Designing a minibinder against a bacterial ChsH2 zinc ribbon protein

The target was a bacterial ChsH2 rubredoxin-like zinc ribbon domain-containing protein: MKVEEIKETKEIYSYWDLSAMKWRIESDGLTLLMEGFKEKKVLGRQCHKCGTVYVPGPTYCRKCHIDIYRIVEVKNEGTIGAFTVNLADIRGNPLEQITIVVCVKLDGSDSWLMGRLEGWTDWKKIKSGMRVKVEWSDKPKGTLSDLLNFKLIG

The starting binder had 66 residues: GDDDDPFDSSFSETYLSFFAKLKQALQGGEDSFESSNFYVEADKDQYDEVLDDLEDWLEFFLEFFQ

Predicted complex (target, then binder):
Amino acid sequence: MKVEEIKETKEIYSYWDLSAMKWRIESDGLTLLMEGFKEKKVLGRQCHKCGTVYVPGPTYCRKCHIDIYRIVEVKNEGTIGAFTVNLADIRGNPLEQITIVVCVKLDGSDSWLMGRLEGWTDWKKIKSGMRVKVEWSDKPKGTLSDLLNFKLIG
Amino acid sequence: GDDDDPFDSSFSETYLSFFAKLKQALQGGEDSFESSNFYVEADKDQYDEVLDDLEDWLEFFLEFFQ
Repeated sequence: MKVEEIKETKEIYSYWDLSAMKWRIESDGLTLLMEGFKEKKVLGRQCHKCGTVYVPGPTYCRKCHIDIYRIVEVKNEGTIGAFTVNLADIRGNPLEQITIVVCVKLDGSDSWLMGRLEGWTDWKKIKSGMRVKVEWSDKPKGTLSDLLNFKLIG
Repeated sequence: GDDDDPFDSSFSETYLSFFAKLKQALQGGEDSFESSNFYVEADKDQYDEVLDDLEDWLEFFLEFFQ
């Protein structure tokens, strides 16, 4: 791929149910991420000064306080660093369907990406350090939902 | 979600709930926390870095709530 940067940030519209508000996101990092998702790739940016690889990869390194441009591809597999298990609904009633959210560092990335976890049978056996892979939509459209979830690797 | 947008209500609730639960675990100085409502675990060797990344991302998203 030619190294010419993505020249325009795509606007993202989302609905946040808790506030009943539709809000707009402008992010060079999320725009890059969504472009990569069209090809089932996870793209980020690497700081040329400290080497940190950000995913999503904005055009600014928060550690060095400089603009960054280098686009890199990271792996579709990674490691769980943190996770939550939601056991009850907002009113405190036990959930029938437990949801698990993980924070994943994909191989090649120095930053964390969040998503739902699938492929588990007993949530009490899930531990930080476990390996996961990205599970893709069959026909990615270039939206964040193209990454369906992370899935445990057996 | 109930639609195709990338940040539907399920995603927003999950994101904010994850951040709050992780901060609660760190307050106790342990790598995990459990109650009747939720369980949270973070790799203790990495969780300061995880929190820094999540706070940066949360701040980006929360700027658009105002």

The site lay across several of the target's strands, including residues 81–86 and 101–103, and the loops and helices beside them. The starting binder had no reliable modelled position there. All structures and binding effects here, however plausible, were computed and not measured. Each candidate was compared with the parent, the best design so far, and its changes were dropped unless it became the new parent.

Candidate 1. With V50I/F60M, predicted binding was greatly improved, and this became the parent. The binder now docked, with both new residues in its second helix. Ile50 rested against target Gly81, Cys103 and Trp112, and Met60 against target Glu26, Leu30 and Pro56. Isoleucine's extra carbon may have filled the space beside the glycine, and flexible methionine may have fitted better than a ring, but neither was tested alone.

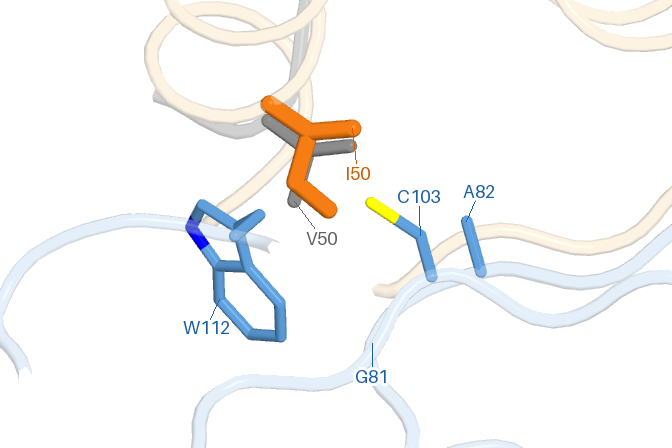
V50I beside target Gly81, Ala82, Cys103 and Trp112, with the old side chain gray, the new one orange and the target blue. Each close-up shows one of several predicted models, with close polar atoms joined by dashes; the text follows the consensus of the predictions, so the two can differ.

Candidate 2. D4A/T14N/F38Q/E41K was predicted to be strongly deleterious, and no dependable pose remained. Three of the original residues had only grazed the target. Glu41, in the binder's second strand, had paired backbones with target Phe83, lain against Lys127 and hydrogen-bonded to Ser128. A lysine there might have been repelled by Lys127, though the four changes could not be separated.

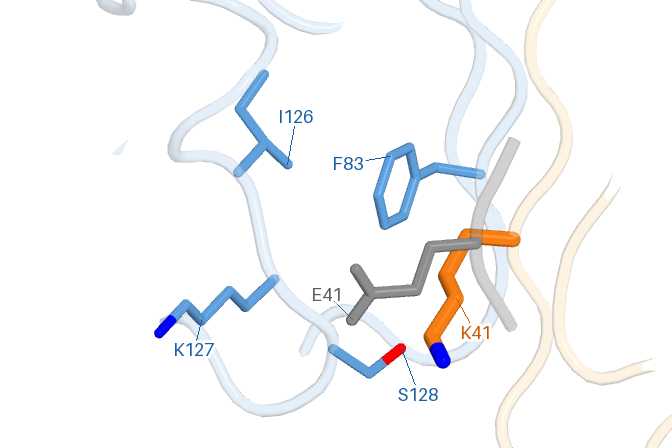
E41K near target Phe83, Ile126, Lys127 and Ser128.

Candidate 3. E41T/Q66N badly underperformed in silico, and the docking again became uncertain. The binder's terminal Gln66 had made no lasting contact, so suspicion fell on Thr41, although threonine usually suits a strand.

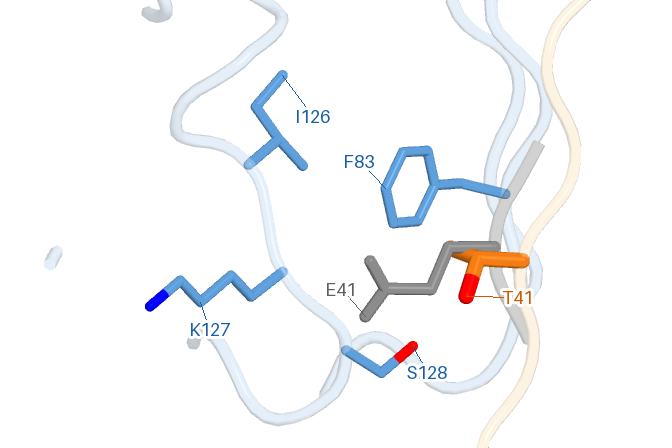
E41T near target Phe83, Ile126, Lys127 and Ser128.

Candidate 4. Predicted affinity fell with F7V/F18D/K21T/Q46N. In the binder's first helix, Phe18 had covered target Ala82, Phe83, Thr84, Val101, Cys103 and Met114. Asp18 kept only Val101, and its new salt bridge to target Arg116 was probably a poor exchange for that largely nonpolar patch. The binder also shifted, Thr21 lost the hydrogen bond to target Asn86, and Val7 no longer reached target Leu30.

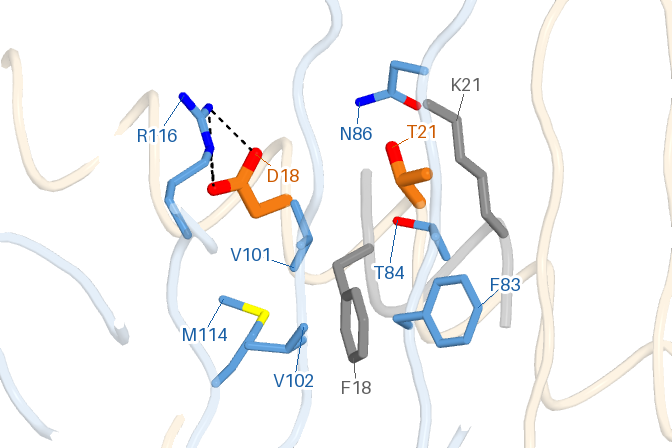
F18D and K21T with target Phe83, Thr84, Asn86, Val101, Val102, Met114 and Arg116.

Candidate 5. E49L/I50M was far inferior by the score. In the second helix, Leu49 gave up glutamate's salt bridge to target Lys105 and its contact with Trp112. Met50 kept isoleucine's partners and added target Ala82, but the binder moved and lost hydrogen bonds to target Ser128 and Trp112. The missing charge or the longer side chain could have been responsible.

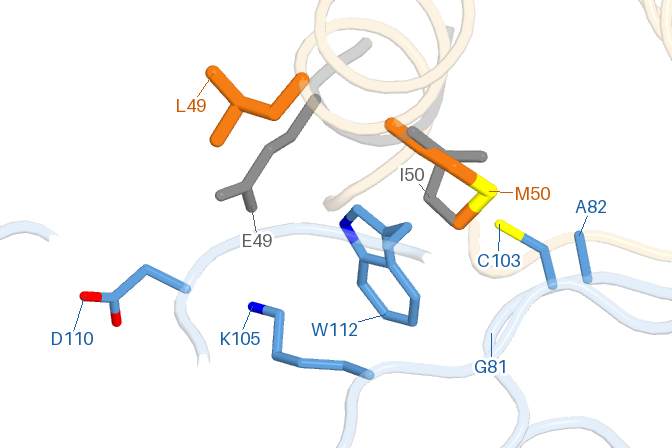
I50M and E49L with target Gly81, Ala82, Cys103, Lys105, Asp110 and Trp112.

Candidate 6. For F18L/E34Q/E41A/W57Q, predicted binding was reduced. Leu18 no longer reached target Ala82. Ala41 kept the backbone pairing with target Phe83 but lost Lys127 and Ser128, while Gln57 shed most of tryptophan's nonpolar contacts. Binder position 34 stayed peripheral. With several losses and a shifted pose, no single cause stood out.

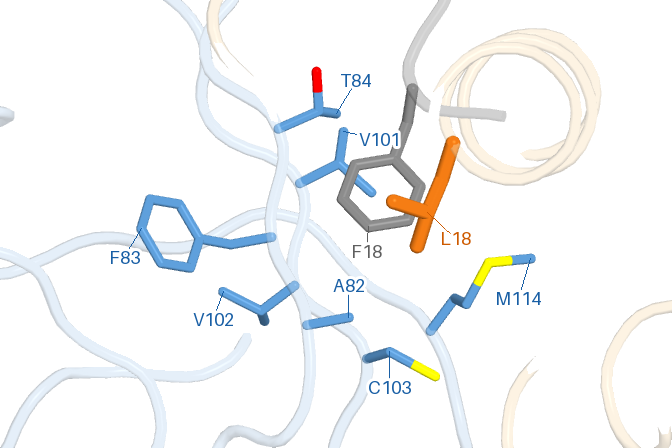
F18L against target Ala82, Phe83, Thr84, Val101, Val102, Cys103 and Met114.

Candidate 7. Q46R alone made predicted affinity fall sharply. Both side chains, in the second helix, leaned on target Trp112. With arginine, however, the binder shifted, parting Ile50 from target Cys103 and breaking hydrogen bonds to target Ser128 and Trp112. Its length, or its positive charge near target Lys105, may have unseated the helix.

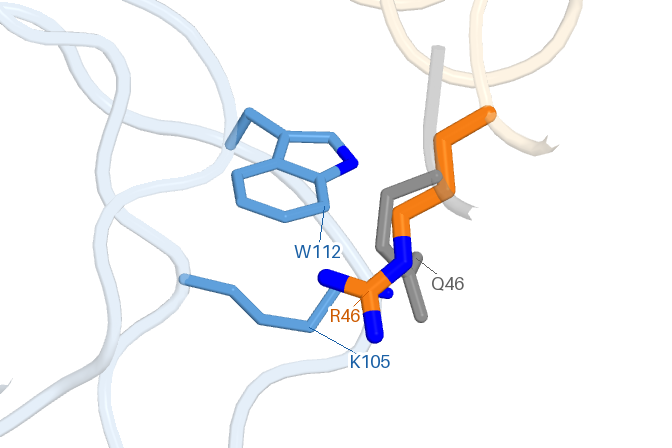
Q46R beside target Lys105 and Trp112.

Candidate 8. D4W/S10F/F38V/E41F was much inferior by the score and could not be placed with confidence. Binder positions 4, 10 and 38 had contributed little or no contact. Phe41 removed the side chain that bonded to target Ser128 and may have crowded the strand pairing, but that remained a guess.

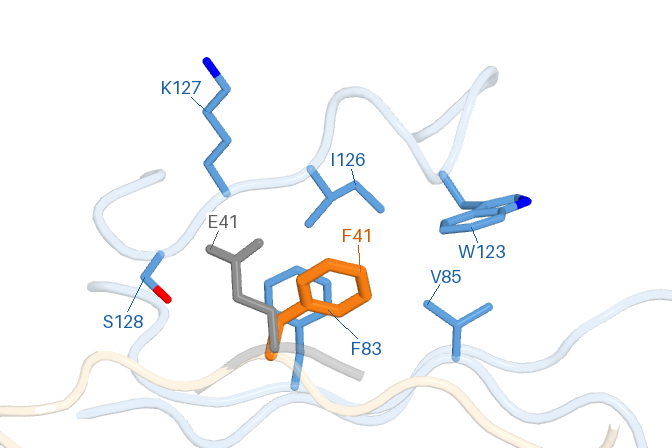
E41F with target Phe83, Val85, Trp123, Ile126, Lys127 and Ser128.

Candidate 9. W57Q by itself outperformed in silico and became the parent. Trp57, in the second helix, had touched target Leu30, Leu33, Pro56 and Leu113. Glutamine kept just Pro56 and the hydrogen bond to the backbone of target Trp112. The binder resettled, bringing its Lys21 onto target Thr84 and its Leu22 onto target Ala82. Perhaps the smaller residue let the first helix seat better while preserving the useful hydrogen bond.

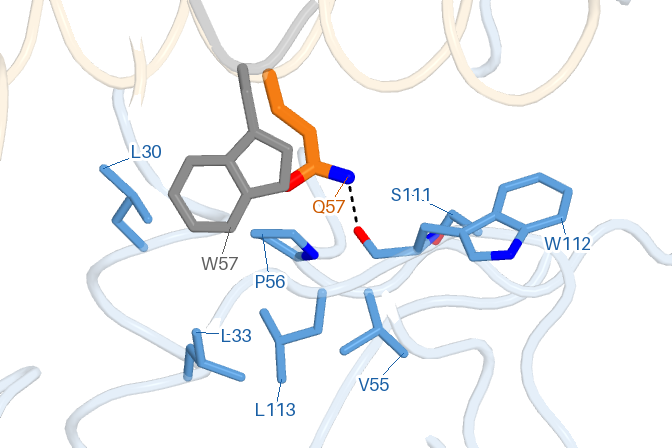
W57Q with target Leu30, Leu33, Val55, Pro56, Ser111, Trp112 and Leu113.

Candidate 10. With F18L alone, predicted binding was greatly reduced. Leucine held target Thr84, Val101 and Met114 but lost Ala82, Phe83, Val102 and Cys103, and the pose moved. Hydrophobicity was apparently not enough, since this patch seemed to need the breadth of a ring.

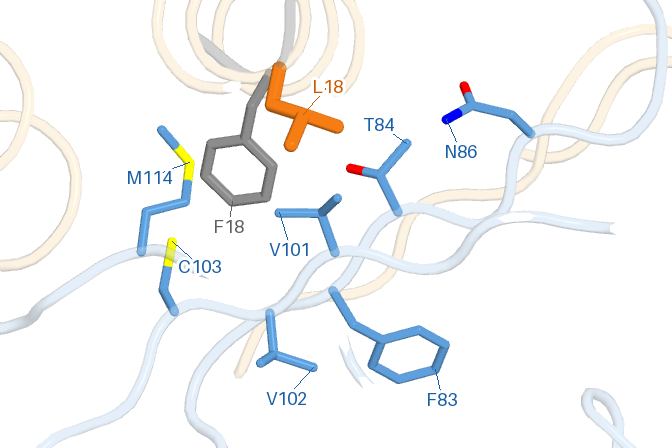
F18L with target Phe83, Thr84, Asn86, Val101, Val102, Cys103 and Met114.

Candidate 11. D4H/S36V was predicted to be roughly neutral. Both changes lay in binder loops. His4 dropped a salt bridge to target Lys141, and Val36, like serine, only skimmed target Leu87 and Ala88. That bridge, on a probably mobile tail, seemed to be worth little.

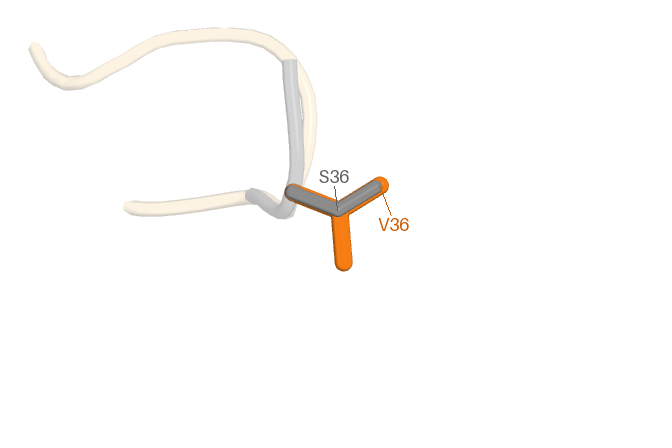
S36V, with no target residue close enough to be drawn.

Candidate 12. N37D/E41A/D56E/L62R underperformed in silico. Asp37 kept the loop's backbone bonds to target Leu87 and Ala88, and Glu56 still lay against target Arg62. Ala41 lost its hydrogen bonds to target Ser128, and the binder's new arginine abandoned leucine's contact with target Trp16. Either loss, or the altered charges, might have mattered.

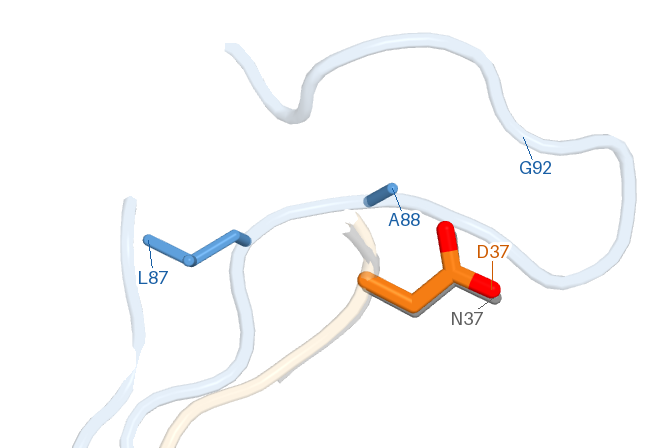
N37D beside target Leu87, Ala88 and Gly92.

Candidate 13. Predicted affinity fell steeply with E49I. In this parent, Glu49 only brushed target Asp110 and Trp112, and isoleucine still brushed Trp112, so the contacts did not explain the drop. Still, both nonpolar replacements here had fared poorly, suggesting a preference for charge near target Lys105.

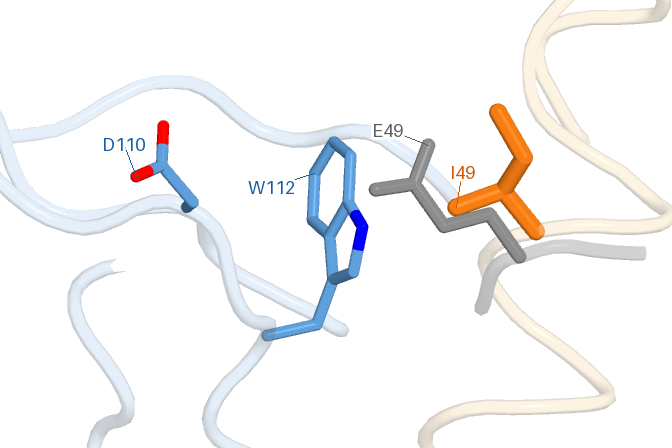
E49I near target Asp110 and Trp112.

Candidate 14. Y15P/F18L/E41A/E59D was predicted to be highly deleterious. In a shifted pose, Leu18 touched only target Thr84. Pro15 still met target Met114, but proline lacks the backbone hydrogen a helix needs and may have distorted the first helix. Ala41 again lost target Ser128, and binder position 59 stayed clear of the interface.

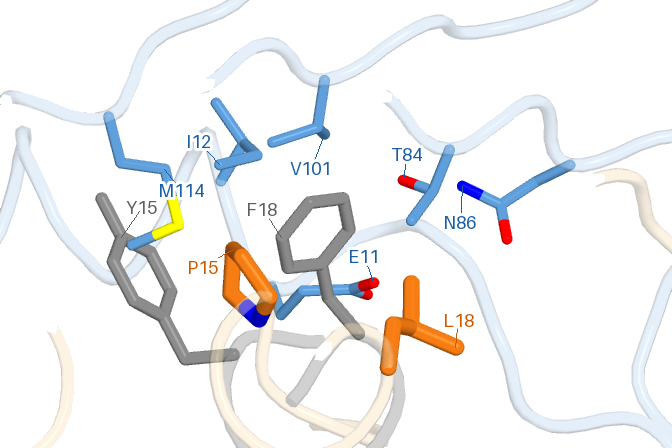
F18L and Y15P, the old binder laid onto the new pose, with target Glu11, Ile12, Thr84, Asn86, Val101 and Met114.

Candidate 15. F18I/K21V underperformed by a wide margin in silico, leaving no trustworthy pose. The pair removed both the ring over target Val101 and Cys103 and the lysine that bonded to target Asn86. Both replacements were also beta-branched, which tends to weaken a helix.

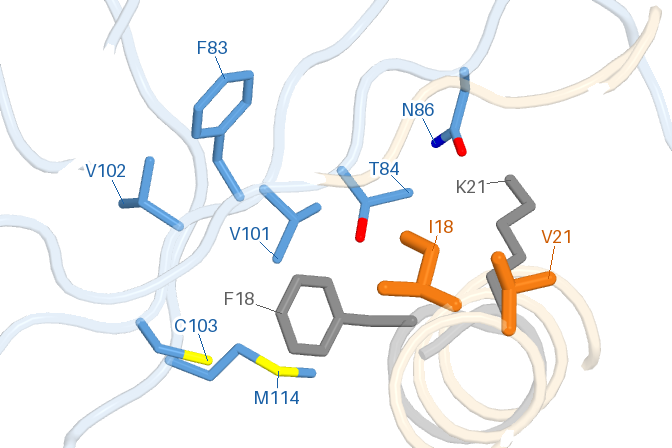
F18I and K21V with target Phe83, Thr84, Asn86, Val101, Val102, Cys103 and Met114.

Candidate 16. With D4E/Y15F/E41A/A42M, predicted binding was improved, and this became the parent. Phe15 stayed on target Met114, now joined by binder Phe11, and Met42, just past the strand, took over alanine's contact with target Ala82. Ala41 kept its pairing with target Phe83. Better nonpolar packing may have outweighed the lost links to target Ser128, Lys141 and Gly81, though no change could be credited alone.

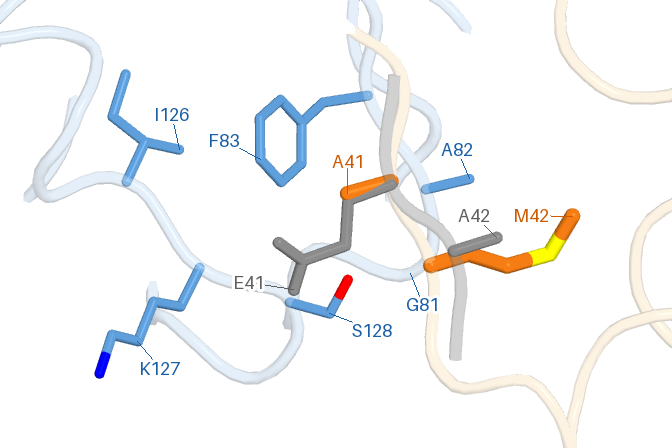
E41A and A42M with target Gly81, Ala82, Phe83, Ile126, Lys127 and Ser128.

Candidate 17. N37Y left predicted binding essentially unchanged. Tyrosine traded packing on target Ala88 for Ile90 and Gly92 while keeping the backbone bonds to Leu87 and Ala88. This binder loop position seemed to work mainly through its backbone.

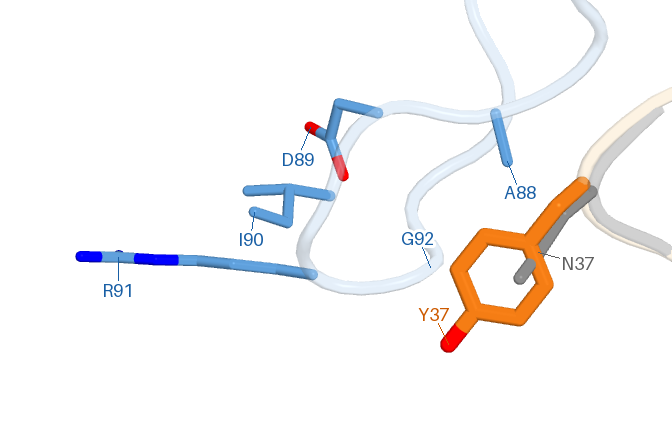
N37Y with target Ala88, Asp89, Ile90, Arg91 and Gly92.

The best design was candidate 16, which carried D4E/Y15F/E41A/A42M/V50I/W57Q/F60M. It had a confidently modelled interface and was far superior to the start by the score: GDDEDPFDSSFSETFLSFFAKLKQALQGGEDSFESSNFYVAMDKDQYDEILDDLEDQLEMFLEFFQ

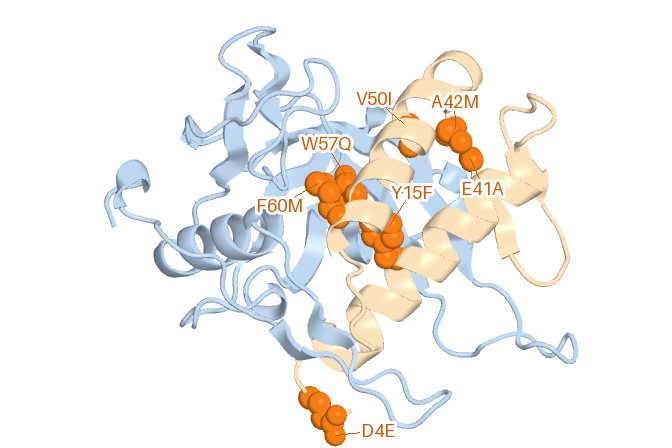
The final complex, target pale blue and binder pale orange, with side chains that differ from the start as orange spheres.

For this target, the predictions favored a broad aromatic ring at binder position 18, spread over target residues 82–84, 101–103 and Met114. Binder Phe11 and Phe15 added to the packing on Met114, and Lys21 bonded to target Asn86. Binder residues 37, 39 and 41 paired backbones with target residues 83–88. Alanine could serve at 41, whereas candidates with lysine, threonine or phenylalanine there lost their pose.

Along the binder's second helix, the models favored Ile50 against target Gly81, Cys103 and Trp112, with Met60 also packing on the target. Glutamine, preferred to tryptophan at 57, bonded to the Trp112 backbone. Acidic Glu49 paired with target Lys105, and Asp53 and Asp56 with target Arg62, although Asp53 was never varied. The predictions argued against a smaller residue at binder position 18, a nonpolar one at 49 and arginine at 46, and, less directly, against proline in the first helix.